# Tuning a nanobody against an AlpA family regulator

The target is an AlpA family transcriptional regulator from Sphingomonadales: MSTASTPAPGRLLKMKDVERETSLHRATIYRRIAADEFPRPRPIGGGRVAWLESDIEAWKADVLANAN

The starting binder is a 126-residue nanobody: EVQLVESGGGLVQPGGSLRLSCAASGRPVRLSSMAWYRQAPGKGRELVAGISMNDKTEYADSVKGRFTISRDNAKNTLYLQMNSLRPEDTAVYYCVAPRLRTGGRRLLDESSFDYWGQGTLVTVSS

A model of the two together, with the target as the first chain:
């Protein structure tokens, strides 16, 4: 079941949460999503979207790995 | 250590179908840009199908409408469903992934992929 160590999804994050977690402005986040360079939000019902916290943490990990 | 292991290849008649699997370990397939490449005997490697971190898909013109790339995050596995197979699809098929799981956006650039499986042979012949 968990041989690949799939992380738990964590909380559902709104745009303000993602801006805080990444230190990116929302315009930059939207631009990067369009360029396929940032995780897209997921539908959560009622026409609303949110990010999985684990997706944002994966992006952070890649940023840190690339900086080295 | 990221490892990619392909399976599901074999001998199939023209018009037949096969489903290739790529079992990944050491990294989740979720949010990973991944692709299938193939190499026919005496030919160079070519992109077959790719899937981006955000699940956008891309296909070589020669396989559009016949092949489908997908992934199963729970099984940590990438798939290539191949339908309406033709003799020119005969090749060794490779599952590939970049060093950074969210960074390999250029699916047509073979050099963007650092991890390659050992390949699985597909032979389409009567």
């Amino acid at each position: 079941m968990s041989t690949a160590s799939t992380p738990a999804p964590g909380r559902l994050l709104k745009m303000k949460d993602v801006e805080r977690e990444t230190s990116l402005h929302r315009a930059t986040i939207y631009r990067r999503i369009a360029a396929d360079e940032f995780p897209r939000p997921r539908p959560i019902g009622g026409g609303r979207v949110a990010w999985l916290e684990s997706d944002i943490e994966a992006w952070k990990a890649d940023v840190l790995a690339n900086a080295n | 250590e990221v490892q990619l292991v392909e399976s599901g290849g074999g001998l199939v008649q023209p018009g037949g179908s096969l489903r290739l699997s790529c079992a990944a370990s050491g990294r989740p397939v979720r949010l990973s840009s991944m692709a299938w490449y193939r190499q026919a005997p005496g030919k160079g490697r070519e992109l077959v199908a790719g899937i981006s971190m955000n699940d956008k898909t891309e296909y070589a013109d020669s396989v559009k409408g016949r092949f489908t790339i997908s992934r199963d995050n729970a099984k940590n596995t990438l798939y290539l469903q191949m339908n309406s197979l033709r003799p020119e699809d005969t090749a060794v098929y490779y599952c590939v992934a970049p060093r950074l799981r969210t960074g390999g956006r250029r699916l047509l650039d073979e050099s963007s992929f650092d991890y390659w499986g050992q390949g699985t042979l597909v032979t389409v012949s009567s």

Residues are numbered sequentially along each chain, without an antibody numbering scheme. All structures and binding effects here are computed, and would need experiments to confirm them.

The site combines a target loop, D36 to R40, with R42 on a strand and the helical residues D55, D62 and N66. The binder's CDR1 loop meets target P39 and D55, CDR2 lies along the target loop, and CDR3 reaches target E37, D62 and N66. The starting design is our first running best.

## Round 1: R30Y

The predicted affinity with R30Y about equals that of the running best, so the change is not kept. In CDR1, R30 forms a salt bridge with target D55 but sits near the like charge of target R42. Tyrosine hydrogen-bonds to both. However, the pose shifts and CDR2 loses hydrogen bonds to target D36 and F38, which may cancel the benefit.

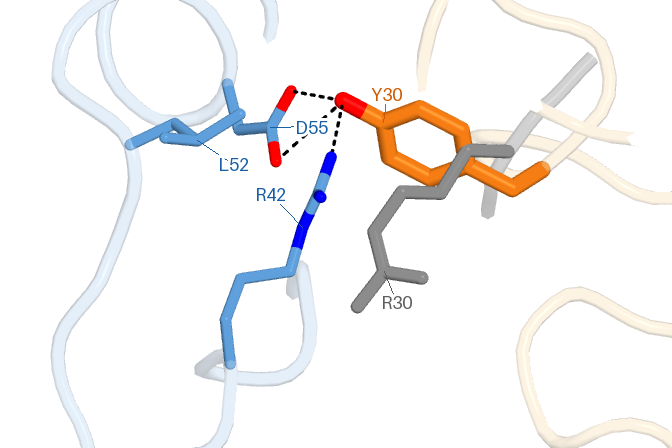
R30Y near target R42, L52 and D55, with the old binder laid onto the new pose (old side chain gray, new orange, target residues blue). Dashes in these pictures mark polar contacts in a single prediction; the description keeps to bonds found in a majority of the models.

## Round 2: T102R

It would seem that T102R leaves predicted affinity lower, and it is set aside. In CDR3, T102 hydrogen-bonds to target D62 through both backbone and side chain. A long arginine may not reproduce that close fit, though the variant yields no reliable pose to check.

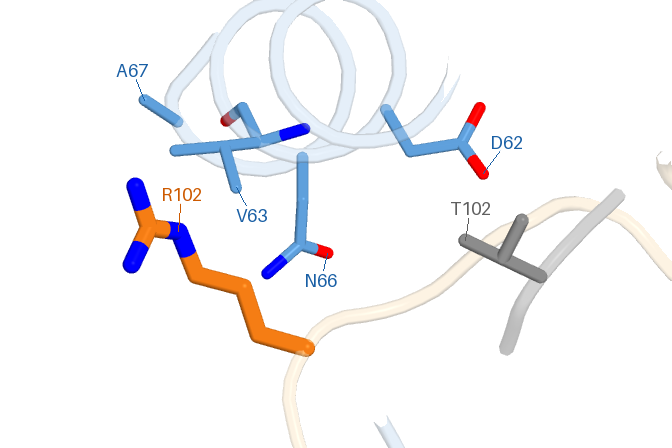
T102R laid onto the earlier pose, near target D62 and N66.

## Round 3: N54S

Against the target, N54S makes for a worse predicted binder, so the start remains the running best. In CDR2, N54 hydrogen-bonds to target D36 and the backbone of target F38 and R40. The shorter serine probably cannot span these partners, but the variant's placement is uncertain.

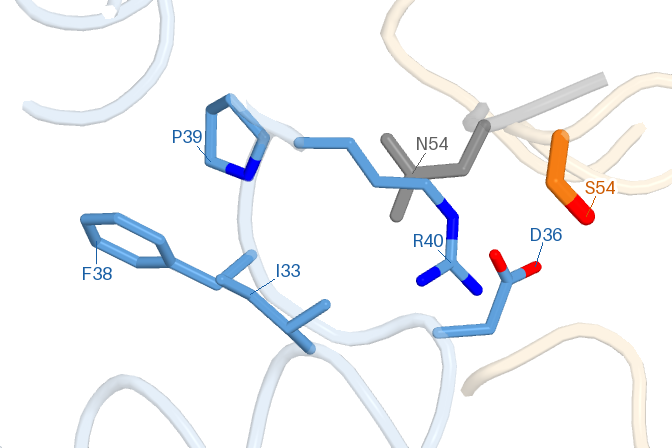
N54S beside target D36, F38, P39 and R40.

## Round 4: N54S, L100I, T102R and L108S

This variant has higher predicted affinity than the running best and replaces it. The pose shifts. Where the binder's L100 rested against target N66, I100 lies against target A58, W59 and D62, with a backbone hydrogen bond to D62. The binder's S54 only grazes target R40, while its CDR3 positions 102 and 108 make no lasting contact.

Two of these changes were unfavorable alone, so context matters. The new hydrophobic packing may help, but no single change can take the credit.

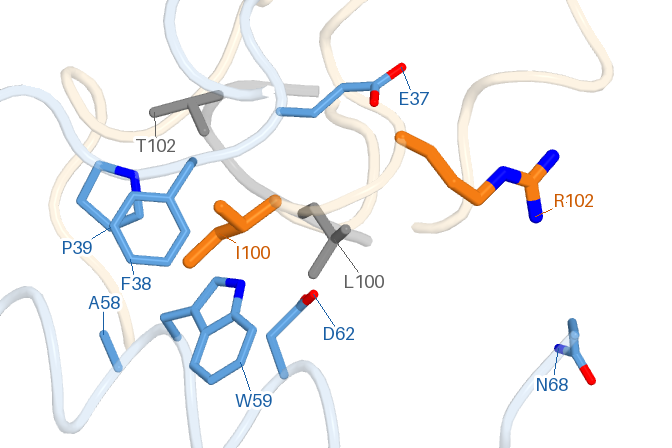
L100I and T102R near target E37, A58, W59 and D62, with the old binder laid onto the new pose.

## Round 5: R30Y

In the modelled complex, R30Y is now a strongly affinity-enhancing change, and it is carried forward. Tyrosine again trades the salt bridge with target D55 for hydrogen bonds to target R42 and D55. Its neutral hydroxyl can both donate and accept, which suits an oppositely charged pair.

Unlike in round 1, the only loss elsewhere is the packing of binder I100 against target A58. That smaller cost may explain the different outcome.

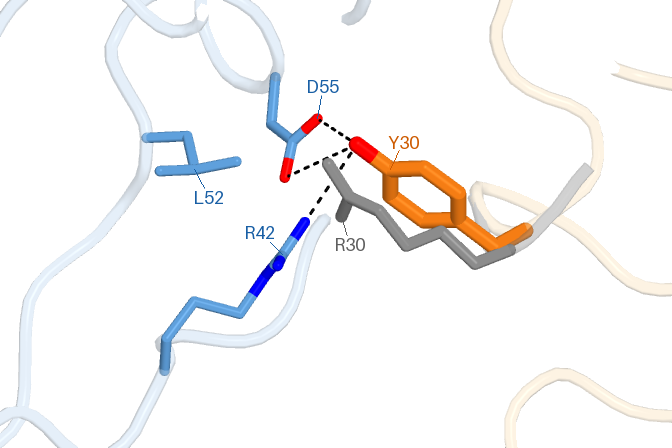
R30Y with target R42, L52 and D55.

## Round 6: P28G, L31Y, M53F and R101G

The predicted affinity conferred by these changes falls far below that of the running best, and all are dropped. Beforehand, the binder's L31 nestles against target P39 and D55 and its M53 against target D36, while its P28 and R101 make only glancing contact. No dependable pose emerges afterward. Bulky rings could crowd the interface and glycines could loosen the loops, but these effects cannot be separated.

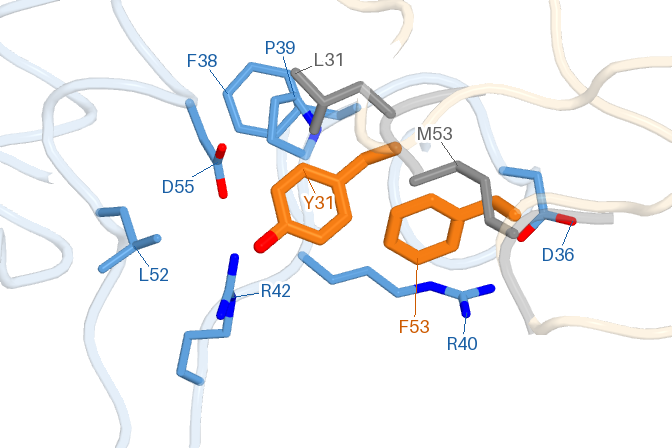
M53F and L31Y laid onto the earlier pose, near target D36, P39 and D55.

## Round 7: P98R

P98R appears to leave predicted affinity higher, giving a new running best. Neither residue at this CDR3 position holds a steady contact with the target. Elsewhere, binder G26 gains a backbone hydrogen bond with target S5 and binder S54 gains hydrogen bonds to target D36, while CDR3 gives up some contact with target D62. The effect is presumably indirect, perhaps from lifting proline's constraint on the backbone.

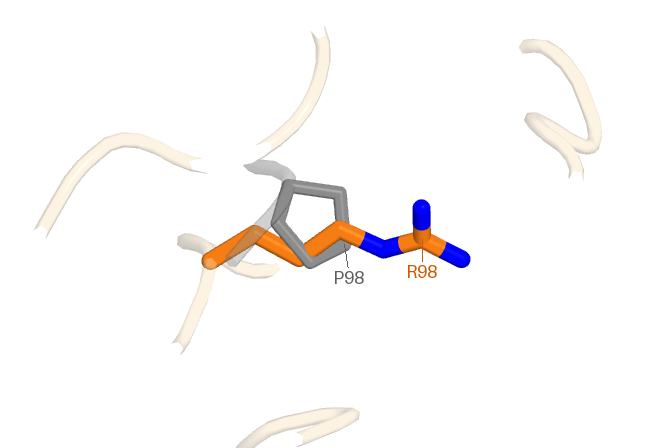
P98R, with no target residue close enough to draw.

## Round 8: L31K

Against the target, L31K makes for a far worse predicted binder, so leucine stays. In place of leucine's packing against target P39 and D55, lysine forms a salt bridge with D55 and touches target A58, but it also brings positive charge near target R42. The pose shifts, and binder Y30 loses its hydrogen bond to that arginine. Repulsion and lost packing probably outweigh the new salt bridge.

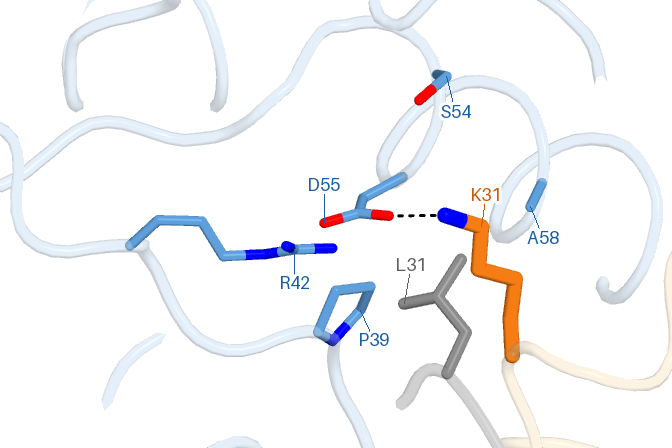
L31K among target P39, R42, D55 and A58.

## Round 9: R101G

The R101G variant has lower computed affinity than the running best and is discarded. In CDR3, R101 packs against target N66 and hydrogen-bonds to it, whereas glycine merely brushes target E37. Neighboring binder I100 also loses its backbone bond to target N66, suggesting that the arginine helps hold this stretch against the helix.

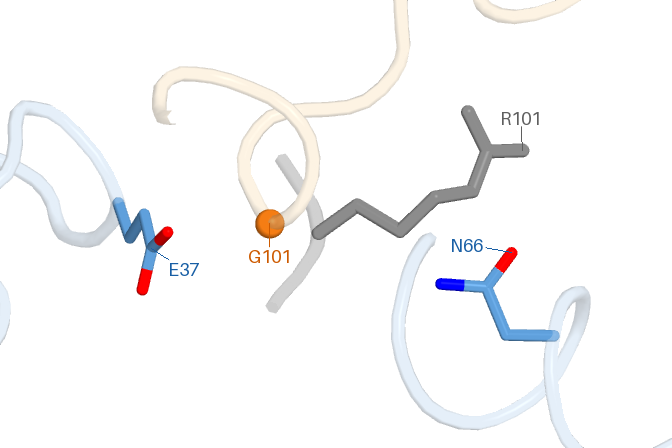
R101G with target E37 and N66.

## Round 10: G26D

In the modelled complex, G26D is roughly affinity-neutral, and glycine stays. Both residues make the same backbone-to-backbone hydrogen bond from CDR1 to target S5. That bond needs no side chain, which may explain the tolerance.

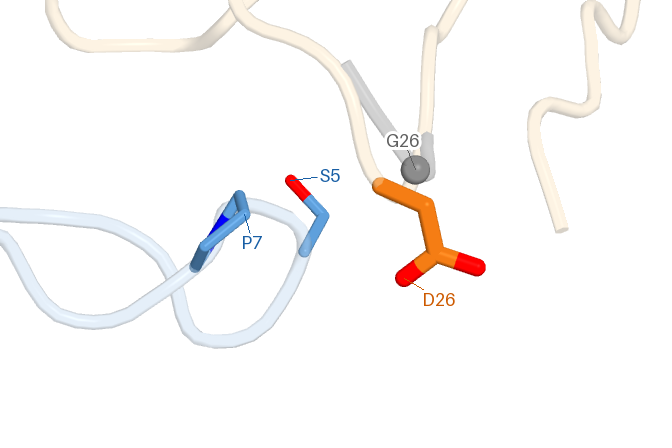
G26D beside target S5 and P7.

## Round 11: G26A, Y30N, L31I and R101N

The predicted affinity of this combination trails the running best by a wide margin, and it is not kept. It alters the binder residues touching target S5 (G26), R42 and D55 (Y30), P39 and D55 (L31), and N66 (R101). The asparagines may be too short to reach the old partners, but without a trustworthy pose the cause stays open.

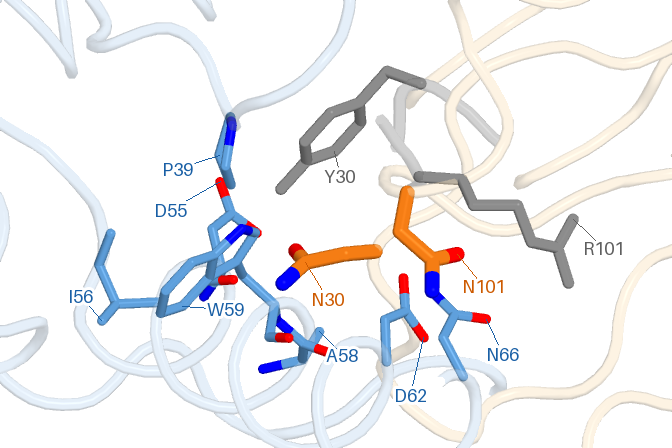
Y30N and R101N laid onto the earlier pose, near target D55, D62 and N66.

## Round 12: R102L

It would seem that R102L leaves predicted affinity about where it was, so arginine stays. Binder R102 forms a salt bridge with target E37 but lies near the positive target R32. Leucine keeps the packing against both and sheds attraction and repulsion together, which may roughly balance.

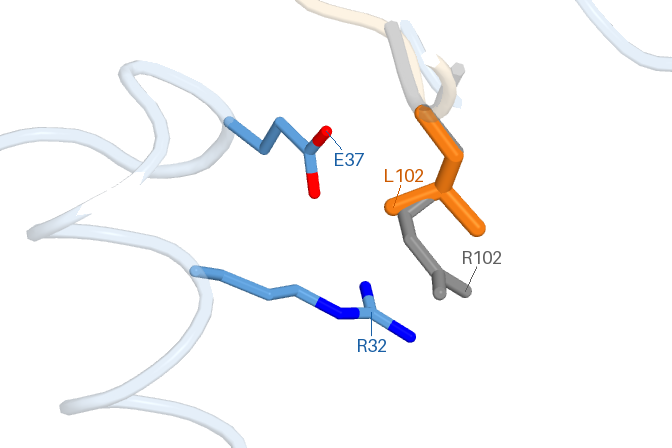
R102L with target R32 and E37.

## Round 13: I100L

Against the target, I100L makes for an essentially unchanged predicted binder, and isoleucine is retained. Both side chains lie against target E37, P39 and W59, with backbone hydrogen bonds to target D62 and N66, so either hydrophobic shape seems to fit. Binder S54 loses its bonds to target D36 without an evident net cost.

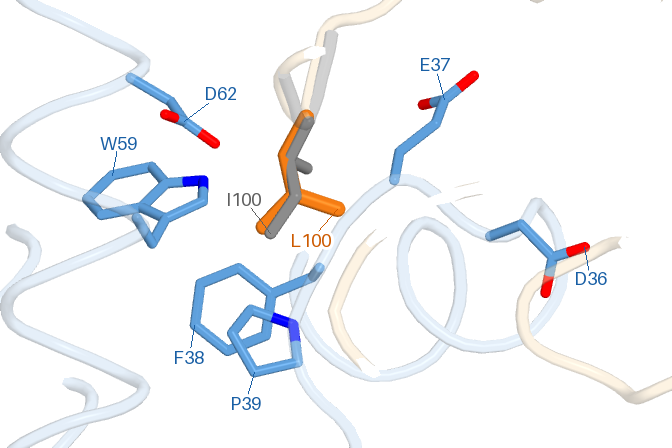
I100L among target E37, P39, W59 and D62.

## Round 14: G104Q

The G104Q variant has computed affinity similar to the running best and is not adopted. In CDR3, G104 only skims target E37, while glutamine hydrogen-bonds to the backbone of target A35. That bond may just repay the cost of ordering a flexible side chain.

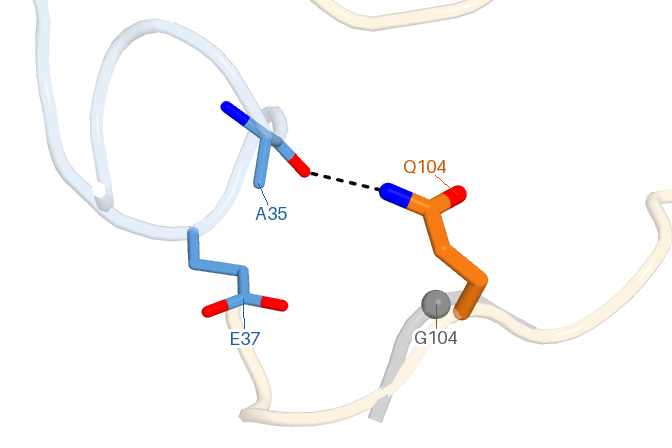
G104Q near target A35 and E37.

## Round 15: R102V

In the modelled complex, R102V is close to affinity-neutral, and the running best stands. Valine keeps arginine's packing against target R32 without the charge conflict, but loses contact with target E37. As with leucine, the salt bridge looks dispensable.

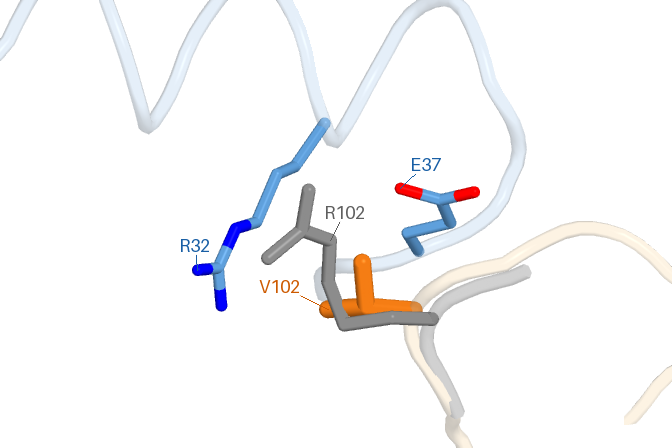
R102V with target R32 and E37.

## Round 16: G26T, L31K, S54H and R99K

The predicted affinity conferred by this set lags far behind the running best, and it is dropped. Beforehand, binder G26 bonds to target S5, binder S54 to target D36, and binder R99 to target N66 while resting on target D62 and A65. The variant cannot be placed reliably. L31K was very unfavorable alone and could suffice, though the other changes may contribute.

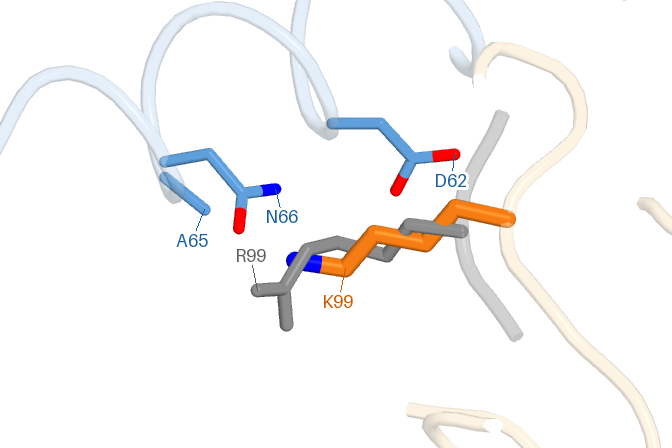
R99K near target D62, A65 and N66.

## The final design

The overall best comes from round 7 and carries R30Y, N54S, P98R, L100I, T102R and L108S. It is predicted to bind far better than the start, with a confidently modelled interface.

Its sequence is: EVQLVESGGGLVQPGGSLRLSCAASGRPVYLSSMAWYRQAPGKGRELVAGISMSDKTEYADSVKGRFTISRDNAKNTLYLQMNSLRPEDTAVYYCVARRIRRGGRRLSDESSFDYWGQGTLVTVSS

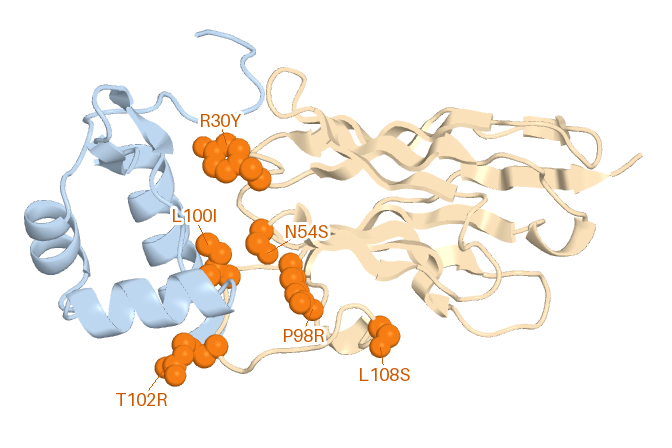
The final complex, with the target pale blue, the binder pale orange and side chains that differ from the start as orange spheres.

## What this target wants

In the binder's CDR1, the predictions favor tyrosine at 30 to bridge target R42 and D55, provided the rest of the interface holds, and leucine at 31 against target P39. In CDR3, they favor isoleucine or leucine at 100 against target P39 and W59, and arginine over glycine at 101 to reach target N66. Arginine is preferred to proline at 98, apparently indirectly. Binder R99 adds contact with the target helix, and binder S52, M53 and S54 gather around target D36, though their individual worth is unsettled.

Binder positions 26, 102 and 104 tolerate the single changes tried in the final design, with no predicted gain. The predictions argue against lysine at 31, where a salt bridge to target D55 comes with a like charge beside target R42, and against replacing several contact residues at once along with L31.